# Editing an antibody Fv against a Novosphingobium histidine kinase

The target is the nitrogen fixation/metabolism regulation signal transduction histidine kinase from Novosphingobium.

Target sequence: MLPRELLHELKQPLNVIRLATDNIRVRILPLLESGEAGYLEAKLDRIERQIHRAARLWDNGGDSAEPVAPDGHKPL

Starting Fv, numbered sequentially along each chain: VH: EVQLVQSGAEVKKPGESLKISCKGSGYTFTDYAIHWVRQAPGQRLEWMGSIYIGVRVPAYNQKFKDRFVFSLDTSVSTAYLQISSLKAEDTAVYYCARQSLGAMDYWGQGTTVTVSS VL: DIQMTQSPSSVSASVGDRVTITCSASQGISHKVNWYQQKPGKAPKLLIYHADILQSGVPSRFSGSGSGTDFTLTISSLQPEDFATYYCQYQSVRLVTFGGGTKLEIK

Backbone model:
């Protein structure tokens, strides 16, 4: 498998994961009380940041700039 | 190859209705959201709304929630835009676009709609 | 609602020039900005997503930057095929807003 085909294959799972987070935002967040909605939205935001960090590595040629821990106050 | 193929140009009179189709191929249709975007002659792109196919939940731009209806036929990987009670200001090119990773990565070729007396 | 103010509305430039287009959001939108190129009679083409990620197949002379409210598209060395209209876009699950566009013309 050529590197381009591997990169293409790896981005498809990222899109599926991102779509799942979008579907949760569309269907579930409106049904929750504000405290629970805020918690879930923050977790979805963190998931989406990791998706885009991975996509940046693939589309920008592997730039390893440190993006993530702006939310280091709330570790998992 | 990913493609979105739209139905052909329409010439209509005010008060009539139309239905634009957008057929996706080369990918798993239900894994992506579809957006509708219009562009009047010489104007900016204007988002009309989206439909998240996996959960079949439309989101309309408030401007378009009155006469514009999104629908799907997933058995033929096709999204539809229905416009009722056409007005002259509906003259535009109408695009469908696939969402991937929070962006519109593939677009249909556009459907030109002309509404005139 | 979120407004996207794009500037300039038009720019004349020569092949080889460095061109910068800006987009400002009416409130903080994190990195939720995409950039599109549109040539006359054609559908838009995605260039940059999530503020700074280059779409596959897009030439590396295109780059995006910014976060929060202020965003920039840069073309480092303008080519003949780059003369087009460029749009920024905010995108969320419930709201998508395009900027007014920047028409890039040959000087």
């Amino acid at each position: 498998m050529l590197p381009r085909e591997l990169l293409h294959e790896l981005k498809q799972p990222l899109n599926v994961i991102r779509l799942a987070t979008d579907n949760i935002r569309v269907r579930i967040l409106p049904l929750l009380e504000s405290g629970e909605a805020g918690y879930l939205e923050a977790k979805l935001d963190r998931i989406e940041r990791q998706i885009h960090r991975a996509a940046r590595l693939w589309d920008n040629g592997g730039d390893s700039a440190e993006p993530v821990a702006p939310d280091g106050h709330k570790p998992l | 190859e990913v493609q979105l193929v739209q139905s052909g140009a329409e010439v209509k009179k005010p008060g009539e209705s139309l239905k634009i189709s957008c057929k996706g191929s080369g990918y798993t249709f239900t894994d992506y959201a579809i957006h509708w975007v219009r562009q009047a002659p010489g104007q900016r792109l204007e988002w009309m709304g989206s439909i998240y196919i996996g959960v079949r939940v439309p989101a309309y731009n408030q401007k378009f929630k009155d006469r514009f209806v999104f629908s799907l036929d997933t058995s033929v990987s096709t999204a539809y835009l229905q416009i009722s009670s056409l007005k002259a200001e509906d003259t535009a090119v109408y695009y469908c676009a696939r969402q991937s990773l929070g962006a519109m990565d593939y677009w249909g070729q556009g459907t030109t709609v002309t509404v005139s007396s | 609602d979120i407004q996207m103010t794009q500037s300039p509305s038009s720019v004349s430039a020569s092949v080889g020039d460095r061109v910068t287009i800006t987009c400002s959001a009416s409130q903080g939108i994190s990195h939720k900005v995409n950039w599109y190129q549109q040539k006359p009679g054609k559908a838009p083409k995605l260039l940059i997503y999530h503020a700074d990620i280059l779409q596959s197949g897009v030439p590396s002379r295109f780059s995006g930057s910014g976060s929060g409210t202020d965003f920039t598209l840069t073309i480092s060395s303008l080519q003949p095929e780059d003369f087009a209209t460029y749009y920024c876009q905010y995108q969320s699950v419930r709201l998508v807003t395009f900027g007014g566009g920047t028409k890039l013309e040959i000087k």

All structures and outcomes here are computed predictions, not measurements.

## Round 1: VH V55Q + VL Y49N + VL S56N

VH V55 rests on target N23. VL Y49 and S56 hydrogen-bond to target D59, with Y49 also against A55. The combination seems to hurt predicted binding. VH Q55 adds a hydrogen bond to target R27, but neither asparagine holds a firm contact, which may outweigh that gain.

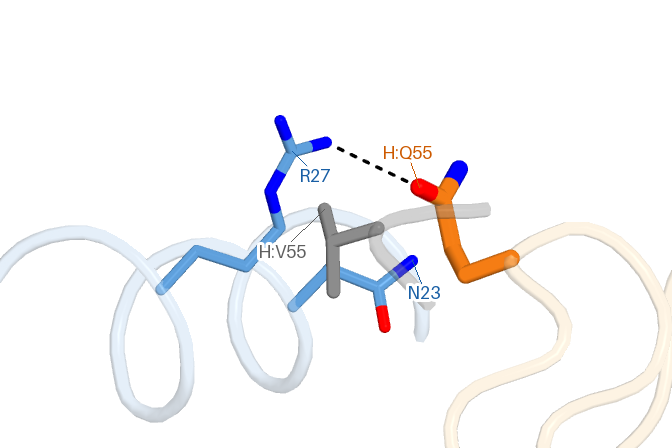
VH V55Q beside target N23 and R27, with old side chains gray, new ones orange and target residues blue. Only one of the repeated predictions is pictured each time, with dashes for its possible hydrogen bonds; the text counts only contacts that most of the models share.

## Round 2: VH Y52S + VL Y49F

VH Y52, in CDR-H2, covers target L19, D22 and V26, while framework residue VL Y49 bonds to D59. Relative to the parent, the pair makes a poorer predicted binder. Both replacements only graze the target. Serine probably covers too little surface, and phenylalanine lacks tyrosine's hydrogen-bonding hydroxyl.

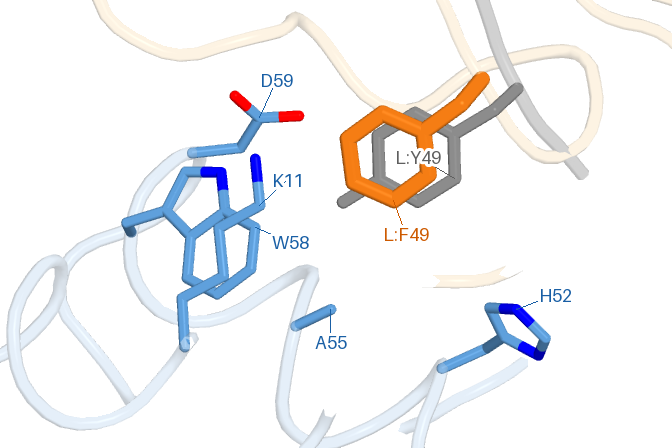
VL Y49F with target K11, A55 and D59.

## Round 3: VL Y49G + VL H50N + VL I53T

These residues lie against the target helix carrying H52, A55, R56 and D59. The predicted binding call is weakened. VL N50 keeps hold of target H52, but G49 loses steady contact and T53 only brushes the helix, so lost packing is a plausible cause.

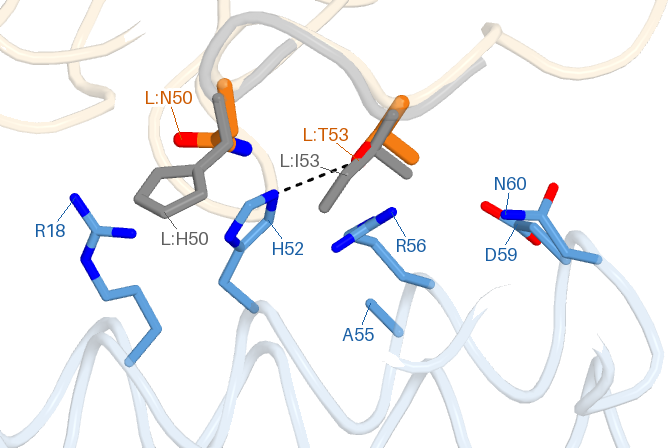
VL I53T and H50N near target H52, A55, R56 and D59.

## Round 4: VL H31D + VL H50L

VL H31, in CDR-L1, has no steady partner, and VL H50, in CDR-L2, leans on target H52. The pair seems to help predicted binding and becomes the parent. VL D31 hydrogen-bonds to target H52 and forms a salt bridge with R56, while VL L50 still packs against H52. Recruiting an idle position may explain the gain. VL Y49 also switches from target D59 to K11.

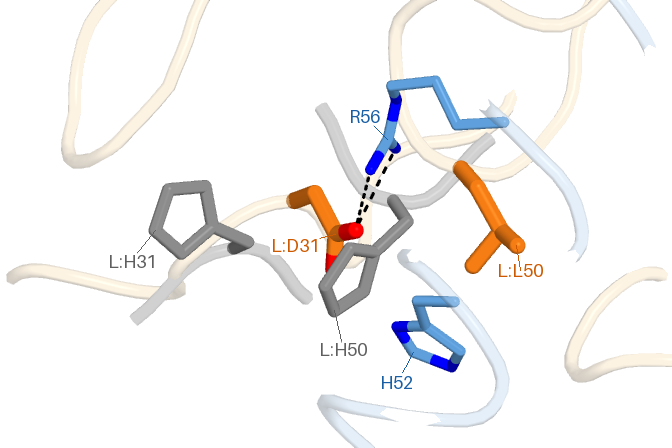
VL H31D and H50L with target H52 and R56.

## Round 5: VH S100W + VL D31F

VH S100, in CDR-H3, hydrogen-bonds to target N15, and VL D31 holds target H52 and R56. Together the edits give a better predicted binder and are carried forward. VH W100 spreads over target K11, Q12 and N15, and VL F31 lies on R49 and H52. Polar side chains offer rings some nonpolar surface too, and covering it apparently outweighs the lost bonds.

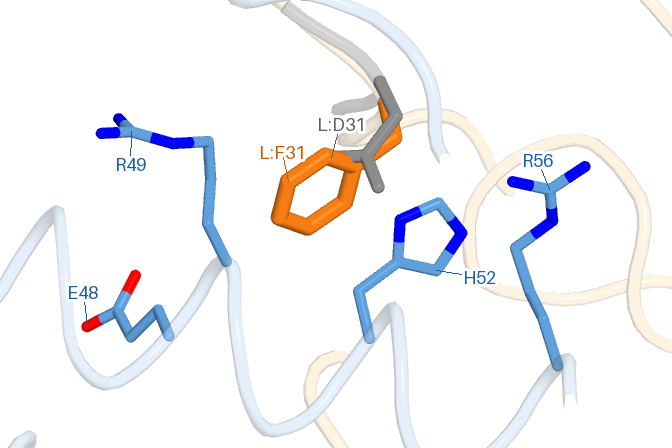
VL D31F among target E48, R49, H52 and R56.

## Round 6: VH Y52K + VH G102S

VH Y52 sits on target D22 and V26, while VH G102 grazes R18. Predicted binding is sharply weakened. The variant cannot be placed reliably, so contacts offer no explanation. Lysine may suit the valine surface poorly, or CDR-H3 may need its glycine.

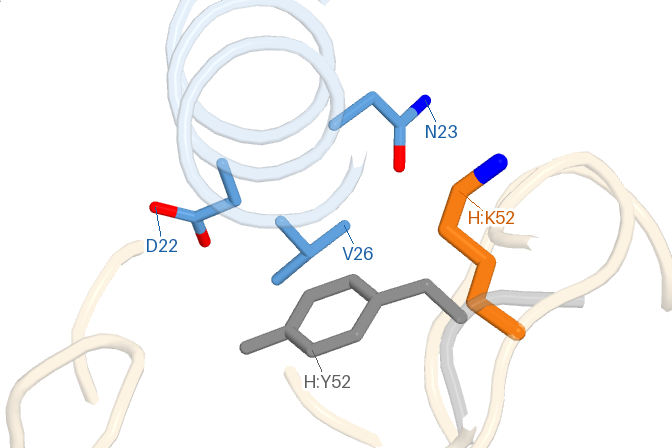
VH Y52K overlaid on the parent's pose, near target D22, N23 and V26.

## Round 7: VH L101A + VL Y49A

VH L101 nestles against target L14 and N15, and VL Y49 bonds to K11. Trimming both seems not to matter for predicted binding, and the parent stays. However, the Fv docks differently, with both alanines against target H52, so this says little about whether the original pose needs those side chains.

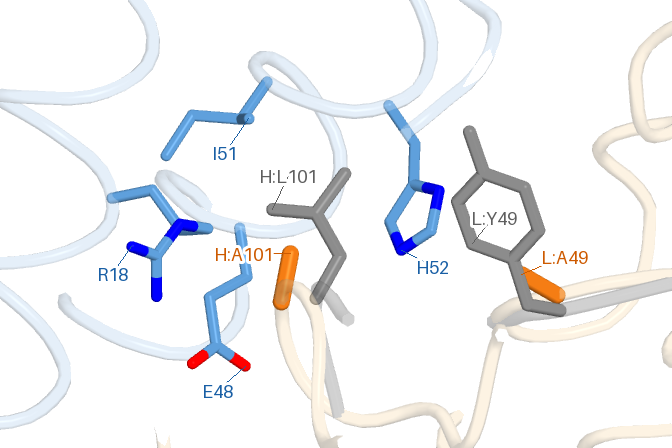
VH L101A and VL Y49A near target E48 and H52, with the parent overlaid on the new pose.

## Round 8: VL F31Y + VL L50H

Both old residues press on target H52, and VL F31 also reaches R49. The edits make a far poorer predicted binder than the parent. The pose shifts and VL Y31 loses steady contact, although VL H50 hydrogen-bonds to target H52. Added polarity may disturb the packing here.

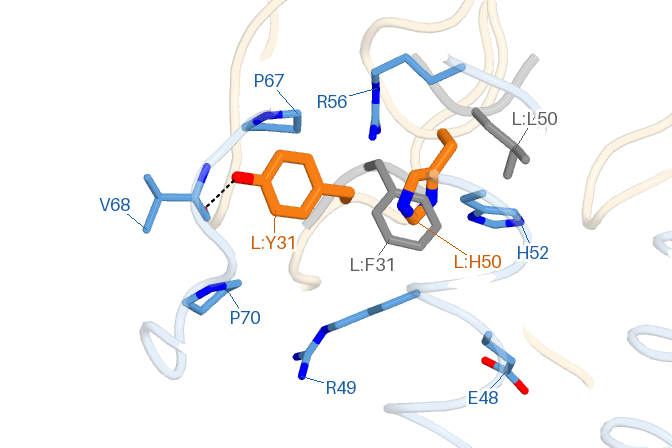
VL F31Y and L50H around target E48, R49, H52 and R56.

## Round 9: VL F31E + VL L50Q

The same two residues flanking target H52 change again. The predicted call is weaker binding. VL Q50 still touches H52, but VL E31 finds no lasting partner, despite nearby target arginines. Losing the ring's packing without gaining a salt bridge is a likely cost.

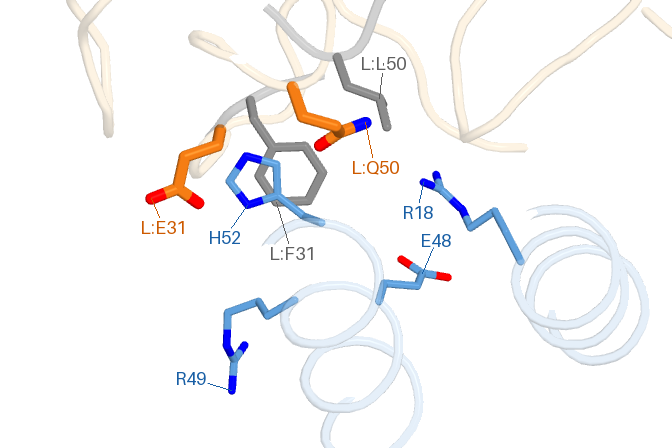
VL L50Q and F31E near target E48, R49 and H52.

## Round 10: VH A33G + VL L50I

VH A33 skims target L19, and VL L50 lies on H52. The pair seems to hurt predicted binding. VL I50 touches target H52 and R56, but the pose shifts and VL F31 trades R49 and H52 for R56. Isoleucine's branching or glycine's flexibility could be responsible.

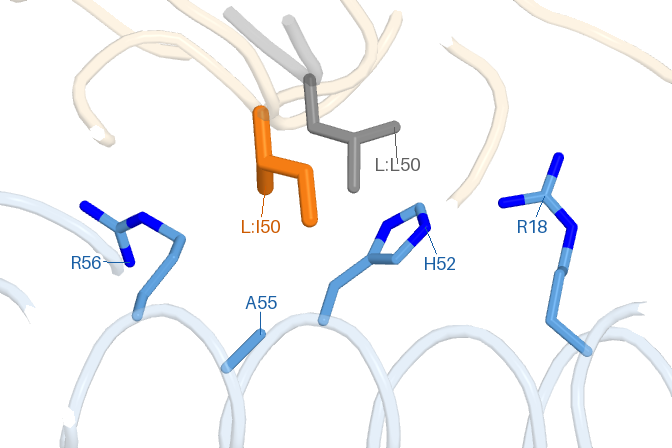
VL L50I beside target H52, A55 and R56.

## Round 11: VH Y32V + VH Y52T + VH V55M

VH Y32 brushes target Q12, N15 and L19, VH Y52 covers D22 and V26, and VH V55 meets N23 and R27. The result is a poorer predicted binder. VH T52 bonds to target N23 and VH M55 reaches V26, but VH V57 loses V26. As with serine, a small polar residue at VH 52 may not replace the ring.

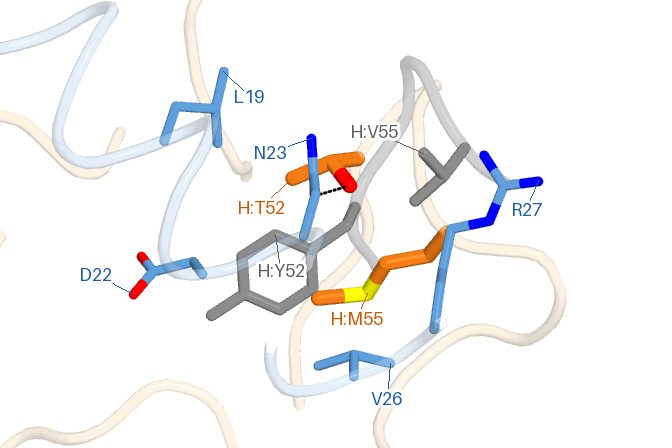
VH Y52T and V55M along target L19, D22, N23, V26 and R27.

## Round 12: VH V57I + VH W100F + VL K32R

VH V57 touches target V26, VH W100 covers K11, Q12 and N15, and VL K32 grazes E48. Predicted binding is improved, making this the parent. VH I57 extends to target R27, and VH F100 retains K11 and N15. VL R32 forms salt bridges with target D45 and E48, despite a like charge nearby at R25. Extra packing and charge pairing could both contribute.

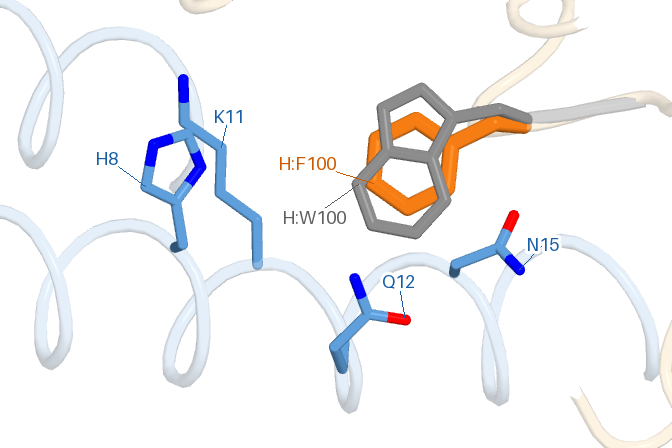
VH W100F with target H8, K11, Q12 and N15.

## Round 13: VH Y32W + VH L101P + VH G102S

VH Y32 hydrogen-bonds to target Q12, VH L101 grips L14 and N15, and VH G102 skims R18. These edits seem to hurt predicted binding badly. The Fv docks differently, with VH P101 on target D22 and E48 and VH S102 on R25. Adding proline while removing glycine may reshape CDR-H3.

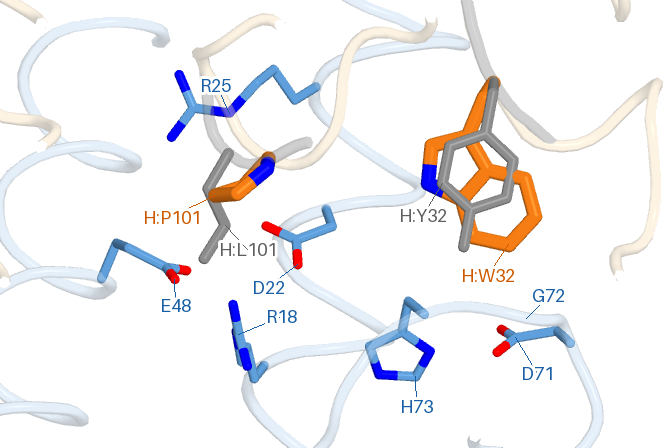
VH L101P and Y32W with target D22, E48, D71 and G72, the parent overlaid on the new pose.

## Round 14: VH D31M + VL Y49W + VL V93N

VH D31 grazes target L19, VL Y49 bonds to K11, and VL V93, in CDR-L3, contacts D22, R25 and V26. The trio makes a much poorer predicted binder. All three replacements find contacts, but VL N93 leaves target D22 and V26 for E48, and CDR-L2 loses hydrogen bonds to H52. Those losses may be the cost.

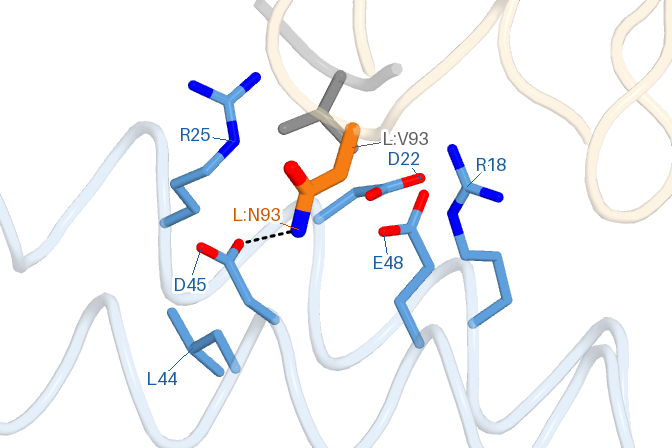
VL V93N near target D22, R25 and E48, with the parent overlaid on the new pose.

## Round 15: VH Y52F + VH I57L + VL S56I

VH Y52 and I57 share target V26, while VL S56 brushes R4 and H8. The predicted call is essentially unchanged, so the parent stays. VH F52 covers target L19, D22 and N23, VH L57 keeps V26, and VL I56 meets E5 and H8. The hydroxyl of VH Y52 looks dispensable.

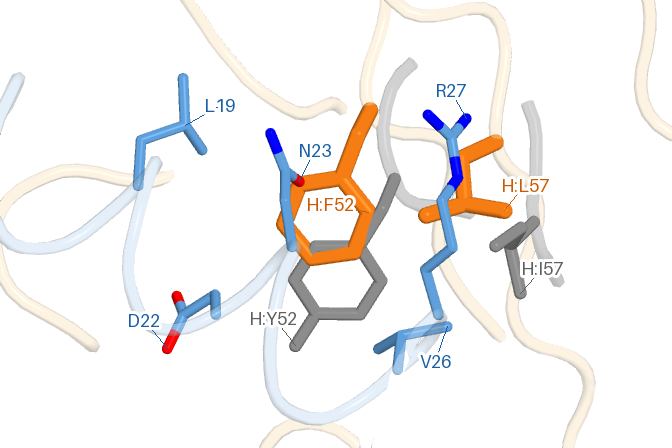
VH Y52F and I57L beside target L19, D22, N23, V26 and R27.

## Round 16: VH D31N + VH F100D

VH D31 skims target L19, and VH F100 lies across K11 and N15. The pair seems to hurt predicted binding. VH N31 gains a backbone bond with target N15 and VH D100 a salt bridge with K11, but the tyrosine bonds to Q12 and K11 disappear. The charge pair probably cannot replace aromatic packing.

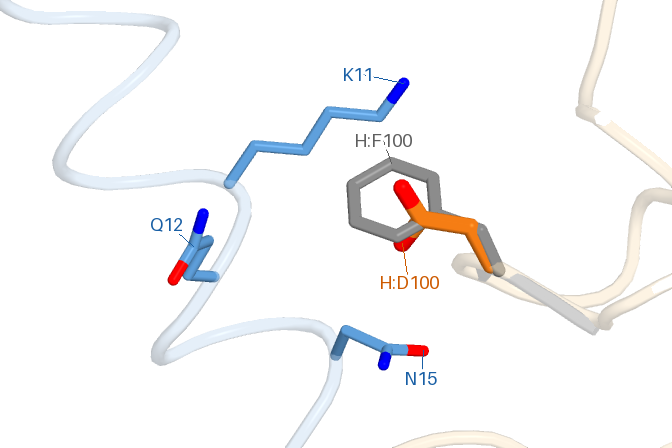
VH F100D with target K11, Q12 and N15.

## Round 17: VH L101S + VH G102E

VH L101 holds target L14 and N15, and VH G102 lightly meets R18. The edits yield a far poorer predicted binder. In a different pose, VH E102 pairs with target R25 but sits near acidic E41 and D45. Every variant replacing this glycine fares badly, suggesting the loop needs it, though it is never edited alone.

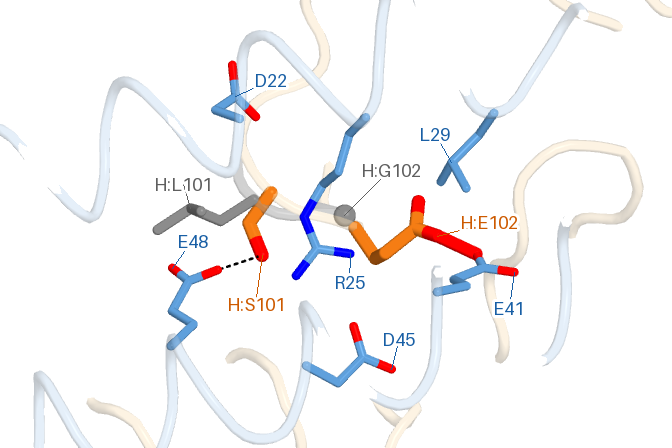
VH L101S and G102E near target D22, R25, E41 and D45, with the parent overlaid on the new pose.

## Round 18: VH Y52L + VH L101I

VH Y52 rests on target D22 and V26, and VH L101 on L14 and N15. Predicted binding is about unchanged, and the parent stays. VH I101 reproduces leucine's contacts, and VH L52 covers target D22 and N23. Nonpolar bulk appears sufficient at both positions.

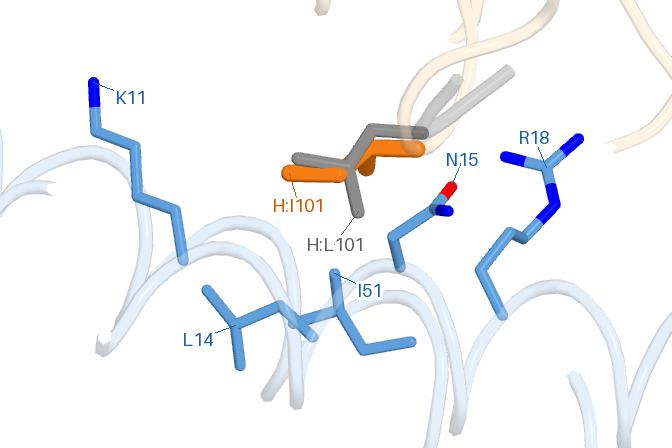
VH L101I with target K11, L14, N15 and R18.

## The resulting design and what the target wants

The best design comes from round 12 and is predicted to bind far better than the start. It carries VH V57I + VH S100F + VL H31F + VL K32R + VL H50L.

Final sequence: VH: EVQLVQSGAEVKKPGESLKISCKGSGYTFTDYAIHWVRQAPGQRLEWMGSIYIGVRIPAYNQKFKDRFVFSLDTSVSTAYLQISSLKAEDTAVYYCARQFLGAMDYWGQGTTVTVSS VL: DIQMTQSPSSVSASVGDRVTITCSASQGISFRVNWYQQKPGKAPKLLIYLADILQSGVPSRFSGSGSGTDFTLTISSLQPEDFATYYCQYQSVRLVTFGGGTKLEIK

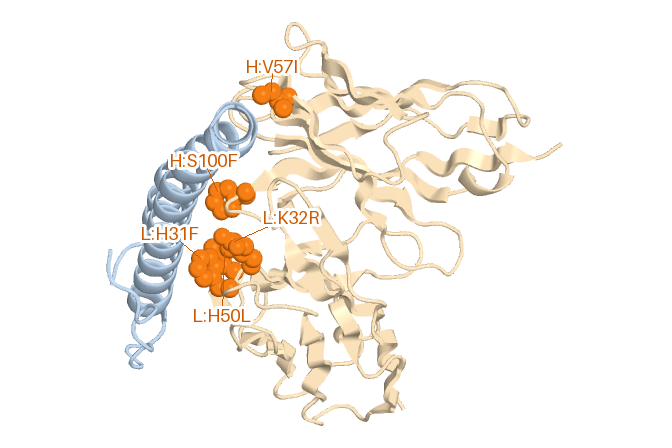
The final complex, target pale blue and binder pale orange, with side chains that differ from the start as orange spheres.

The predictions favor nonpolar packing on these largely polar helices, though every edit was tried in combination. Against target K11, L14 and N15, they favor a ring at VH 100 and leucine or isoleucine at VH 101, followed by glycine. Around target D22 and V26, they favor tyrosine, phenylalanine or leucine at VH 52, isoleucine or leucine at VH 57, and valine at VL 93.

Around target H52, the preferred set is VL F31, L50 and I53. Polar partners complete the modelled interface: VL R32 with target D45 and E48, VL D52 with R56, VL Y49 with K11, and VH Q99 with D22.

The predictions argue against small polar residues or lysine at VH 52, replacing VH G102, and giving up a well-seated ring just to gain a salt bridge.